The target is a bacterial RNA polymerase sigma factor of the sigma-70 family: MKIAQRHIETEKNEKQNRMETPSNGHNAPSDLQLWQEFKSGSENAFATIYNDNASRLYSYGIKLVHDQDLVKDTIQDLFVELWNTKQRLGEVKSIKSYLYKSIRRALISKASNKRNRLGFFYHLERFEETVPSQEIHLIEKQRFDEERKKLKKALGKLNPKQQEVIHLKFYSRLSYEEIAEVMSLDKKKTYNLVAYTLKLLRQYLSLSVLAFLL

The starting design is a 70-residue minibinder with three helices: SKKEMIEKAKKAAEELIKLLGEIDPEAQAQASEMFEDALSDADDFDDDEEFELLAETLLSILIIFVFAAD

Folding the sequences together gives this model.
């Protein structure tokens, strides 16, 4: 019977919506206050919004359209417009939802090239080695190296919509409700898309994650 | 036994979460919250249900780890 699985998804979604915090490590009232300060003309609030989101917005945009200059220009245009129209903007429930929805719409609109420029790609060669510290790289690399390689290959087998939802959920750290708004899906379809994608990833890994970790 | 696999899955999750703290404290908090939620949800589960939840939770934590290490 699937009753227990439905209970898990329902409880997980409720807890996740309440427990997902912005990069500042706080709850939803922090977004409301930050947005109000920004609308009132606070440069510090604006800088915080930018610094919390710009890098991840860039990573998301690059996966979506594969054009560095277009993504950079679009993010710059987004934040310039945000500042210039701040007094006219409505209230937002989630700053992340607003920014990701805005960048997604702008990039899709600007990418009119027929040469397959739309679509969410996750390529193995996009894993560059410039990030980990030497100490972490030396000590922990071998413990999970095969699991990481297998997972990267499995991520590459997902279709573009599945790759997008996994990126938004786990890299961009959006809640299910925020993802639903960004991708114009209802909340239940969003939950099901993530759950199905995780199920596919487990199948592609052939349970090797558990075997290597145990 | 299924109970042995459950305990090993818990240890693996704890180890990944500890490693995340050395790379990305925010990713660690995300993964830790997912793990604690899974433990709480499993209180009513039989061993098969608990193992399936933990396996899915481990996969989610590993995804977070891959993205954080990238």
């Amino acid at each position: 019977m699937k009753i227990a699985q439905r209970h898990i998804e329902t409880e997980k979604n409720e807890k996740q919506n309440r427990m997902e915090t912005p990069s500042n490590g706080h709850n939803a009232p922090s977004d409301l206050q930050l947005w109000q300060e920004f609308k009132s003309g606070s440069e510090n609030a604006f800088a915080t919004i930018y610094n919390d989101n710009a890098s991840r917005l860039y990573s998301y945009g690059i996966k979506l359209v594969h054009d560095q200059d277009l993504v950079k220009d679009t993010i710059q245009d987004l934040f310039v417009e945000l500042w210039n129209t701040k007094q006219r903007l409505g209230e937002v429930k989630s700053i992340k939802s607003y920014l990701y929805k805005s960048i997604r719409r702008a990039l899709i609109s600007k990418a009119s090239n027929k040469r397959n420029r739309l679509g969410f790609f996750y390529h193995l060669e996009r894993f560059e080695e410039t990030v980990p510290s030497q100490e972490i790289h030396l000590i922990e690399k071998q413990r999970f190296d095969e699991e990481r390689k297998k997972l990267k290959k499995a991520l590459g087998k997902l279709n573009p919509k599945q790759q997008e939802v996994i990126h938004l959920k786990f890299y961009s750290r959006l809640s299910y409700e925020e993802i639903a708004e960004v991708m114009s899906l209802d909340k239940k379809k969003t939950y099901n898309l993530v759950a199905y994608t995780l199920k596919l990833l487990r199948q592609y890994l052939s349970l090797s994650v558990l075997a290597f970790l145990l | 036994s299924k109970k042995e696999m459950i305990e090993k899955a818990k240890k693996a999750a704890e180890e990944l979460i500890k490693l995340l703290g050395e790379i990305d404290p925010e990713a660690q908090a995300q993964a830790s919250e997912m793990f604690e939620d899974a433990l709480s949800d499993a209180d009513d589960f039989d061993d098969d249900e608990e193992f399936e939840l933990l396996a899915e939770t481990l996969l989610s934590i590993l995804i977070i780890f891959v993205f954080a290490a990238d």

At the start, binder helix 3 lies against a largely hydrophobic site that includes target L151, F170, Y171 and L198, bordered by R148, K152 and R202. Helix 1 meets target F144, while helix 2 reaches target R56 and R173. All structures and outcomes here are computed, so each verdict reflects a predicted interface rather than an experiment. Each mutant is made from the running best and compared with it.

Q: Does A27Y/S60Y/A69Y render the binder less effective at binding the target?

A: Yes, it is predicted to be less effective. Binder A27 only grazes target R173, whereas Y27 rests on target Y171 and hydrogen-bonds to its backbone. Y60 keeps serine's contact with target F170, and Y69 reaches target E140 and R148, where alanine has no partner. However, the binder shifts, separating D24 from target R173 and I64 from target F170. The added bulk may cost more than it gains.

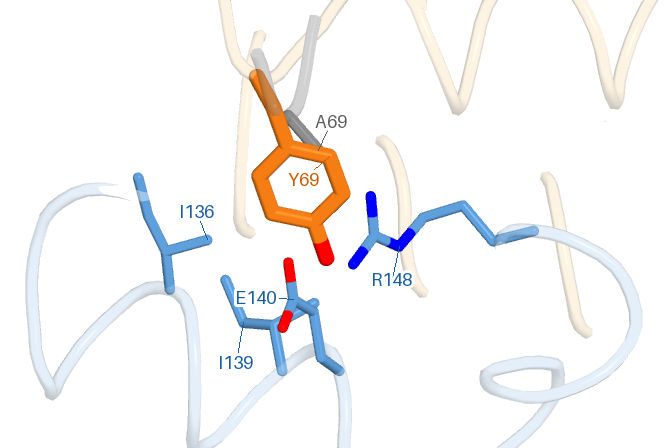
A69Y is shown with target I136, I139, E140 and R148, with the old side chain gray, the new one orange and target residues blue. Dashes in these pictures mark polar contacts in a single prediction; the description keeps to bonds found in a majority of the models.

Q: Could E52F/I64T give the binder a tighter hold on the target?

A: No, the predicted hold is far looser. Binder E52 forms a salt bridge with target R202, while F52 finds no lasting partner. I64 sits against target F170, which the smaller, more polar threonine hardly reaches. The binder also moves. Both a charge pair and a hydrophobic contact suffer, so either swap could be responsible.

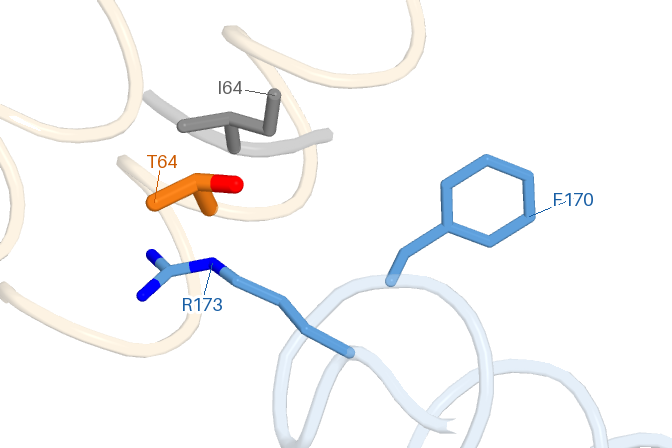
I64T is shown with target F170 and R173.

Q: E26W/E49M: good idea or bad idea for binding?

A: Bad idea; predicted binding drops. Binder E26 pairs with both target R56 and R173, but uncharged tryptophan merely brushes them. Position 49 stays off the target with either side chain. The pose changes, and binder L59 leaves target L198. The lost salt bridges are the likeliest explanation.

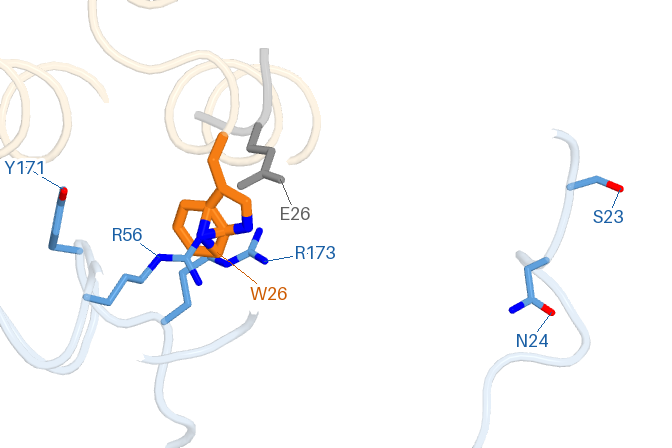
E26W is shown with target R56, Y171 and R173.

Q: Does the I64D/F67I mutant represent an improvement in binding to the target?

A: No, it is a large predicted regression. In the running best, binder I64 touches target F170, and F67 nestles among target Y122, I166, F170 and Y171. The mutant cannot be placed reliably, so its contacts are unknown. Putting a charge against an aromatic ring is plausibly costly, and branched isoleucine may fit poorly at 67.

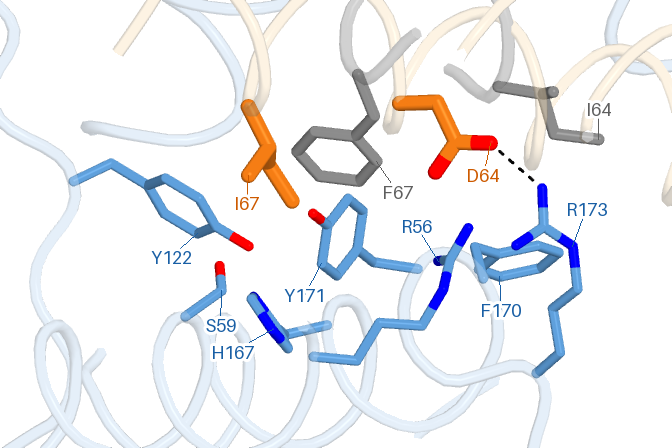
F67I and I64D are shown with target Y122, H167, F170, Y171 and R173.

Q: Does D24G/L62I/F67L render the binder less effective at binding the target?

A: Yes, far less effective in the prediction. Before the swaps, binder D24 pairs with target R173, L62 lies against target E147 and L151, and F67 occupies the aromatic pocket around target Y171. No dependable arrangement emerges afterward. Glycine removes a charge and can loosen a loop, while isoleucine branches closer to the backbone than leucine, but no single swap can be blamed.

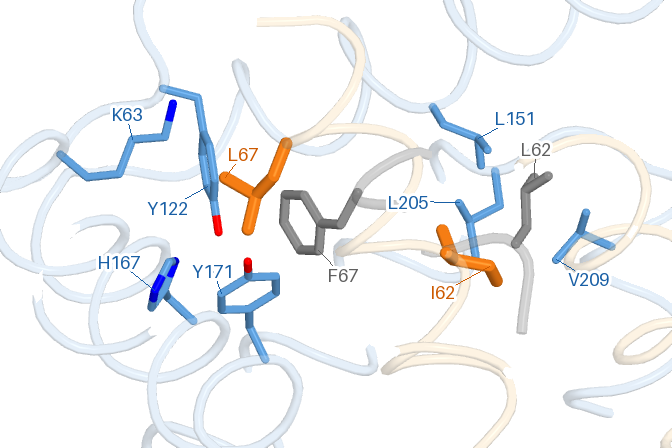
F67L and L62I are shown with target Y122, L151, Y171 and L205.

Q: Could D41E/L58F give the binder a tighter hold on the target?

A: No, the modelled hold stays similar. Binder D41 pairs with target K15 but also sits near the like charge of target E11; E41 gives up both. Position 58 trades target L213 for F144 as the binder shifts. These exchanges may roughly cancel, and neither swap is kept.

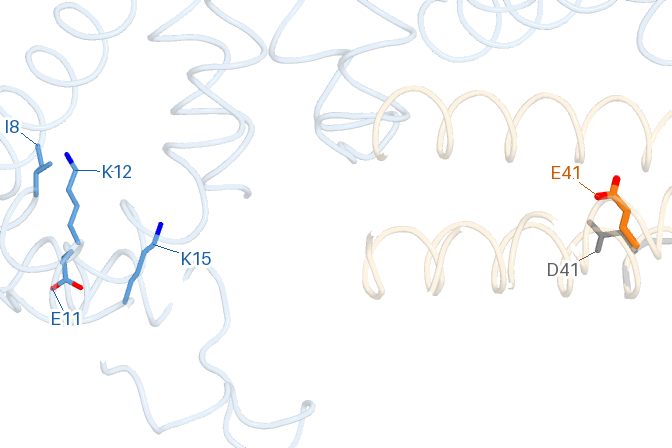
D41E is shown with target I8, E11, K12 and K15.

Q: D37L/F67W: good idea or bad idea for binding?

A: Bad idea; computed binding falls. Binder D37 skims target K15, whereas L37 settles on target M19. W67 retains target Y122 and Y171 but exchanges I166 and F170 for K63 and H167. The larger ring may sit less well in the hydrophobic part of the pocket, though D37L could contribute.

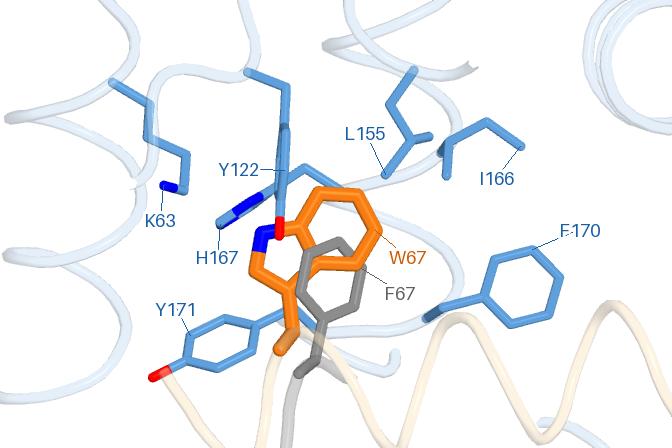
F67W is shown with target K63, Y122, I166, H167, F170 and Y171.

Q: Does the E33K/F67L mutant represent an improvement in binding to the target?

A: Yes, a predicted improvement, and it becomes the running best. Binder K33 gives up glutamate's contact with target M19. L67 loses target I166 but keeps Y122, F170 and Y171. Elsewhere, binder D70 gains a salt bridge to target K63, while D24 loses its bridge to target R173. Leucine apparently suffices in this pocket, suggesting that the earlier F67L mutant suffered from its accompanying swaps. Neither swap here can take sole credit.

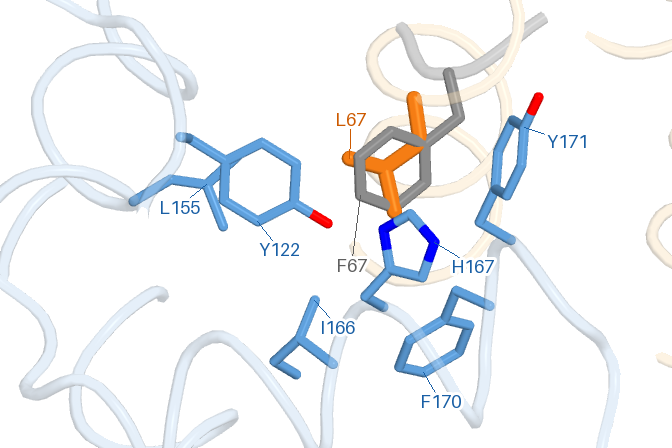
F67L is shown with target Y122, I166, F170 and Y171.

Q: Does Q30D/E52Q render the binder less effective at binding the target?

A: Yes, it is expected to be less effective. Binder Q30 already touches target R173, and aspartate adds a salt bridge there. Neutral Q52, however, loses the bridge to target R202. In the altered pose, binder E26 no longer pairs with target R173, and L67 leaves target F170. The new charge pair seems not to repay these losses.

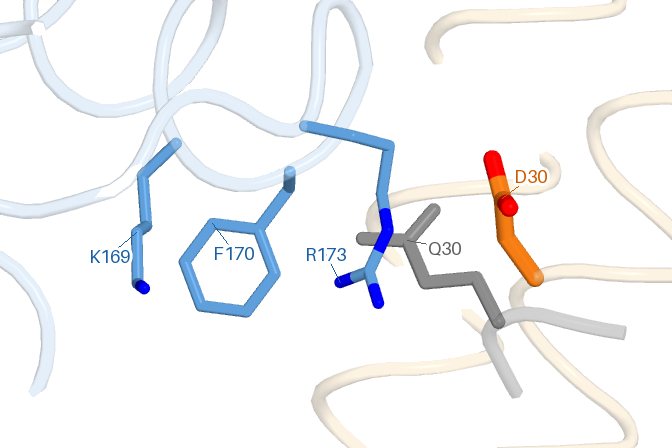
Q30D is shown with target K169, F170 and R173.

Q: Could L54F/F65Y give the binder a tighter hold on the target?

A: Yes, a tighter hold is predicted, and both swaps join the running best. Binder position 54 has no stable target contact before or after, and Y65 lies against target R148 just as F65 does. Farther away, binder K33 meets target E14 and D41 pairs with target R6. Tyrosine's hydroxyl may suit the polar surroundings of an arginine, but the local contacts do not explain the gain.

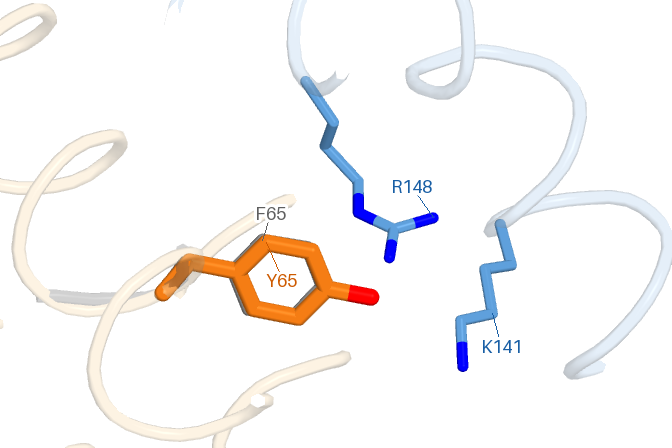
F65Y is shown with target K141 and R148.

Q: Q30Y/E56T: good idea or bad idea for binding?

A: Neither, really. Predicted binding holds steady, and the running best stands. Binder Y30 replaces glutamine's hydrogen bond to target R173 with one to the backbone of target K169, while its ring rests on target F170 and R173. Shortening binder E56 to threonine leaves little of its contact with target L198, and the pose moves. A gain at 30 may offset a loss at 56.

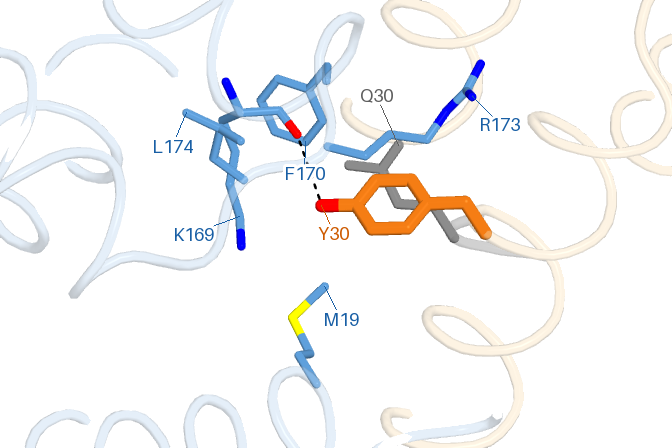
Q30Y is shown with target K169, F170, R173 and L174.

Q: Does the A12D/E56T mutant represent an improvement in binding to the target?

A: No; modelled binding is neither better nor worse, so the swaps are dropped. Binder A12 scarcely reaches target F144, whereas D12 contacts it and pairs with target R143. T56 again draws back from target L198. The binder shifts, bringing its K8 near the like charge of target R143 and parting D41 from target R6, which may cancel any benefit.

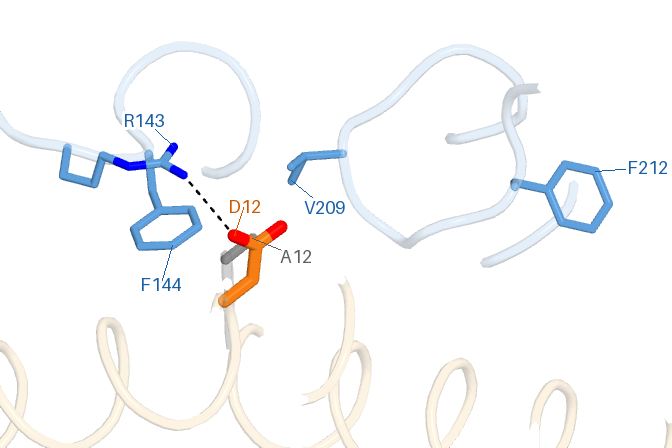
A12D is shown with target R143, F144, V209 and F212.

Q: Does A9Y/A27L/Q30Y render the binder less effective at binding the target?

A: No, it is predicted to be more effective, and all three swaps carry forward. Binder Y9 reaches target L207 and A211, where alanine makes no lasting contact. L27 turns a glancing touch on target R173 into packing against R56, Y171 and R173. Y30 again trades the hydrogen bond to target R173 for one to the K169 backbone. Filling the space beside two alanines plausibly helps, although the individual contributions are not separated.

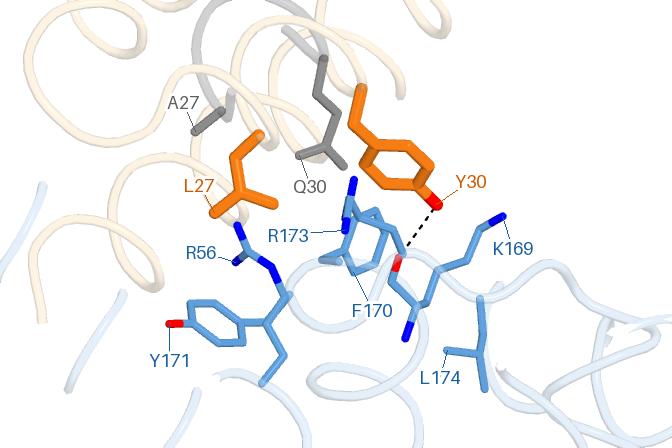
Q30Y and A27L are shown with target R56, K169, Y171 and R173.

Q: Could E52L/D70N give the binder a tighter hold on the target?

A: No, the computed hold is much looser. Binder E52 pairs with target R202, while D70 only brushes target H123 and K152. The mutant's placement is too uncertain to read contacts from. Both swaps remove a negative charge, and leucine's inability to form the salt bridge fits the earlier setbacks involving position 52.

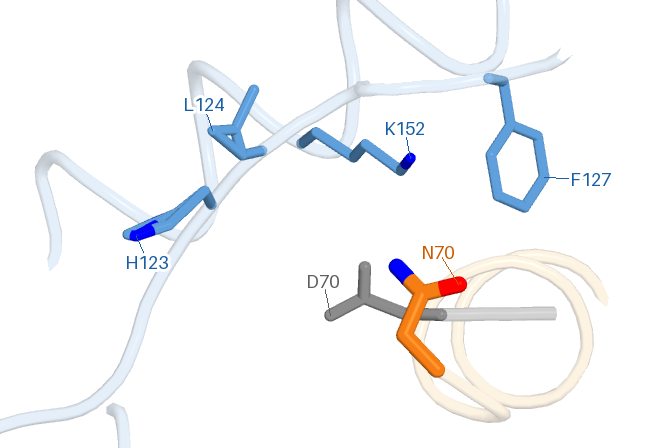
D70N, overlaid on the running best's pose, is shown with target H123, L124, F127 and K152.

Q: L27Y/D70W: good idea or bad idea for binding?

A: Bad idea; predicted binding drops sharply. Binder L27 fits among target R56, Y171 and R173, and D70 lies at the fringe near target H123 and K152. The mutant has no trustworthy pose. Tyrosine at 27 has now appeared in two setbacks and may be too bulky, but replacing the terminal aspartate with a large ring could also hurt.

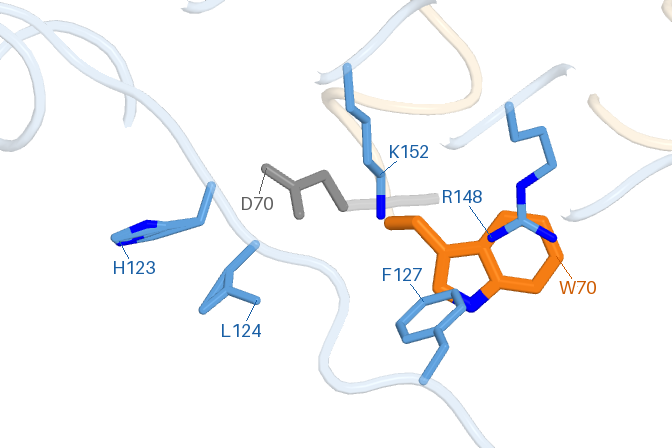
D70W, overlaid on the running best's pose, is shown with target H123, F127, R148 and K152.

Q: Does the K8H/L67F mutant represent an improvement in binding to the target?

A: No, the prediction is a severe regression. Binder K8 only grazes target A211, while L67 rests on target F170 and Y171. The new contacts cannot be assigned with confidence. The result fits a preference for leucine at 67, yet the starting design accommodates phenylalanine, so K8H or the swaps accumulated since may matter too.

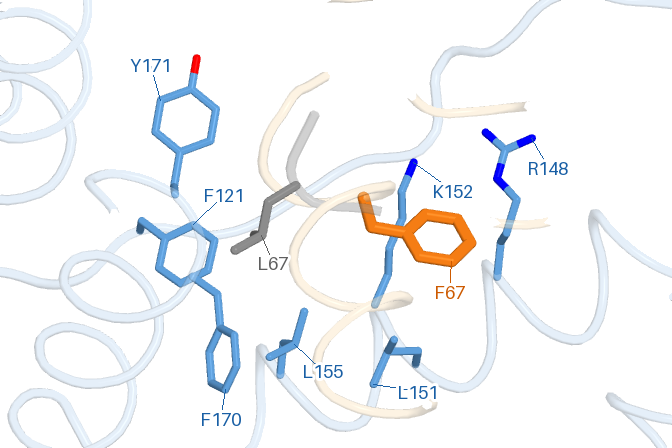
L67F, overlaid on the running best's pose, is shown with target L151, L155, F170 and Y171.

Q: Does L16F/F51V render the binder less effective at binding the target?

A: No; it is predicted to be about equally effective, and the running best is unchanged. Binder L16 touches target F144 and L214, while F16 touches target F144 and L210. V51 loses only phenylalanine's faint contact with target R202. One hydrophobic contact seems to stand in for another.

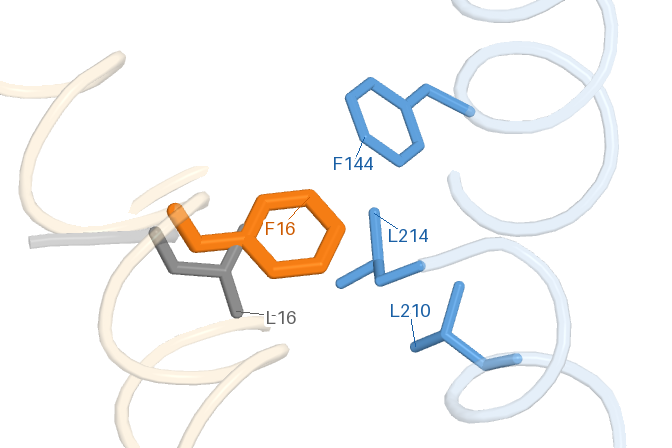
L16F is shown with target F144, L210 and L214.

Q: Could Y30W/Y65K give the binder a tighter hold on the target?

A: No, a looser hold is expected. Binder W30 stays against target R173 but loses tyrosine's hydrogen bond to the target K169 backbone. Y65 lies on target F144 and R148, whereas K65 gives up that packing and brings a positive charge near R148. Either change could explain the decline.

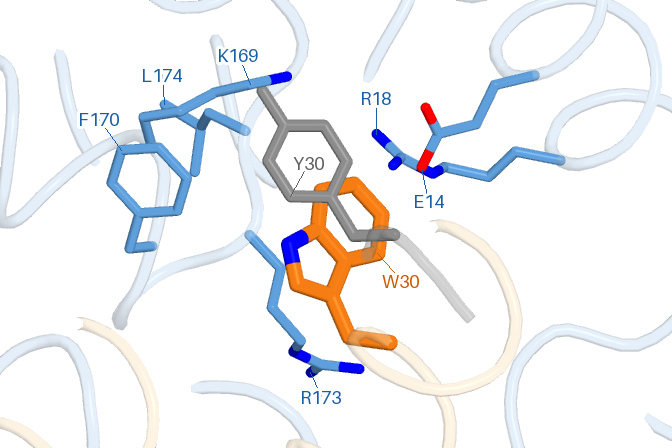
Y30W is shown with target K169, F170, R173 and L174.

The best design overall carries A9Y/A27L/Q30Y/E33K/L54F/F65Y/F67L. Its interface is modelled with confidence, and it is predicted to bind far better than the start.

Its sequence is: SKKEMIEKYKKAAEELIKLLGEIDPELQAYASKMFEDALSDADDFDDDEEFELFAETLLSILIIYVLAAD

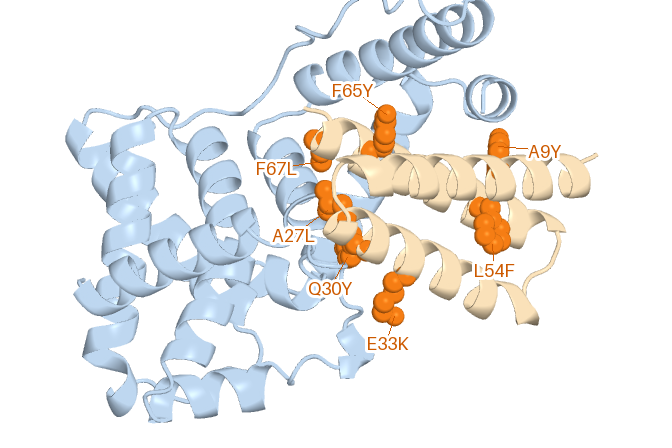
The whole final complex is shown with the target pale blue, the binder pale orange and the side chains that differ from the start as orange spheres.

Against this target, the predictions favor a hydrophobic face on binder helix 3. Binder L58, L59, L62, I63, I64 and V66 cover a surface that includes target L151, F170, L198, L201, L207 and L210. The best design has leucine at 67, against target F170 and Y171, and tyrosine at 65, against target F144 and R148.

Around that core, the predictions favor acids facing arginines: binder E52 with target R202, E26 with target R56 and R173, and D24 with target R56. They also favor, as a group, binder Y9 on target L207 and A211, L27 beside target Y171, and Y30 hydrogen-bonded to the target K169 backbone. Binder position 16 appears to accept either leucine or phenylalanine against target F144.

The predictions argue against removing the acids at binder 26 and 52, making 64 polar, placing lysine at 65, or using tyrosine at 27, tryptophan at 30, or tryptophan or isoleucine at 67. Both mutants that replace D70 also fare badly, despite its slight contacts. Because every swap comes with at least one other, these preferences are inferences from combinations.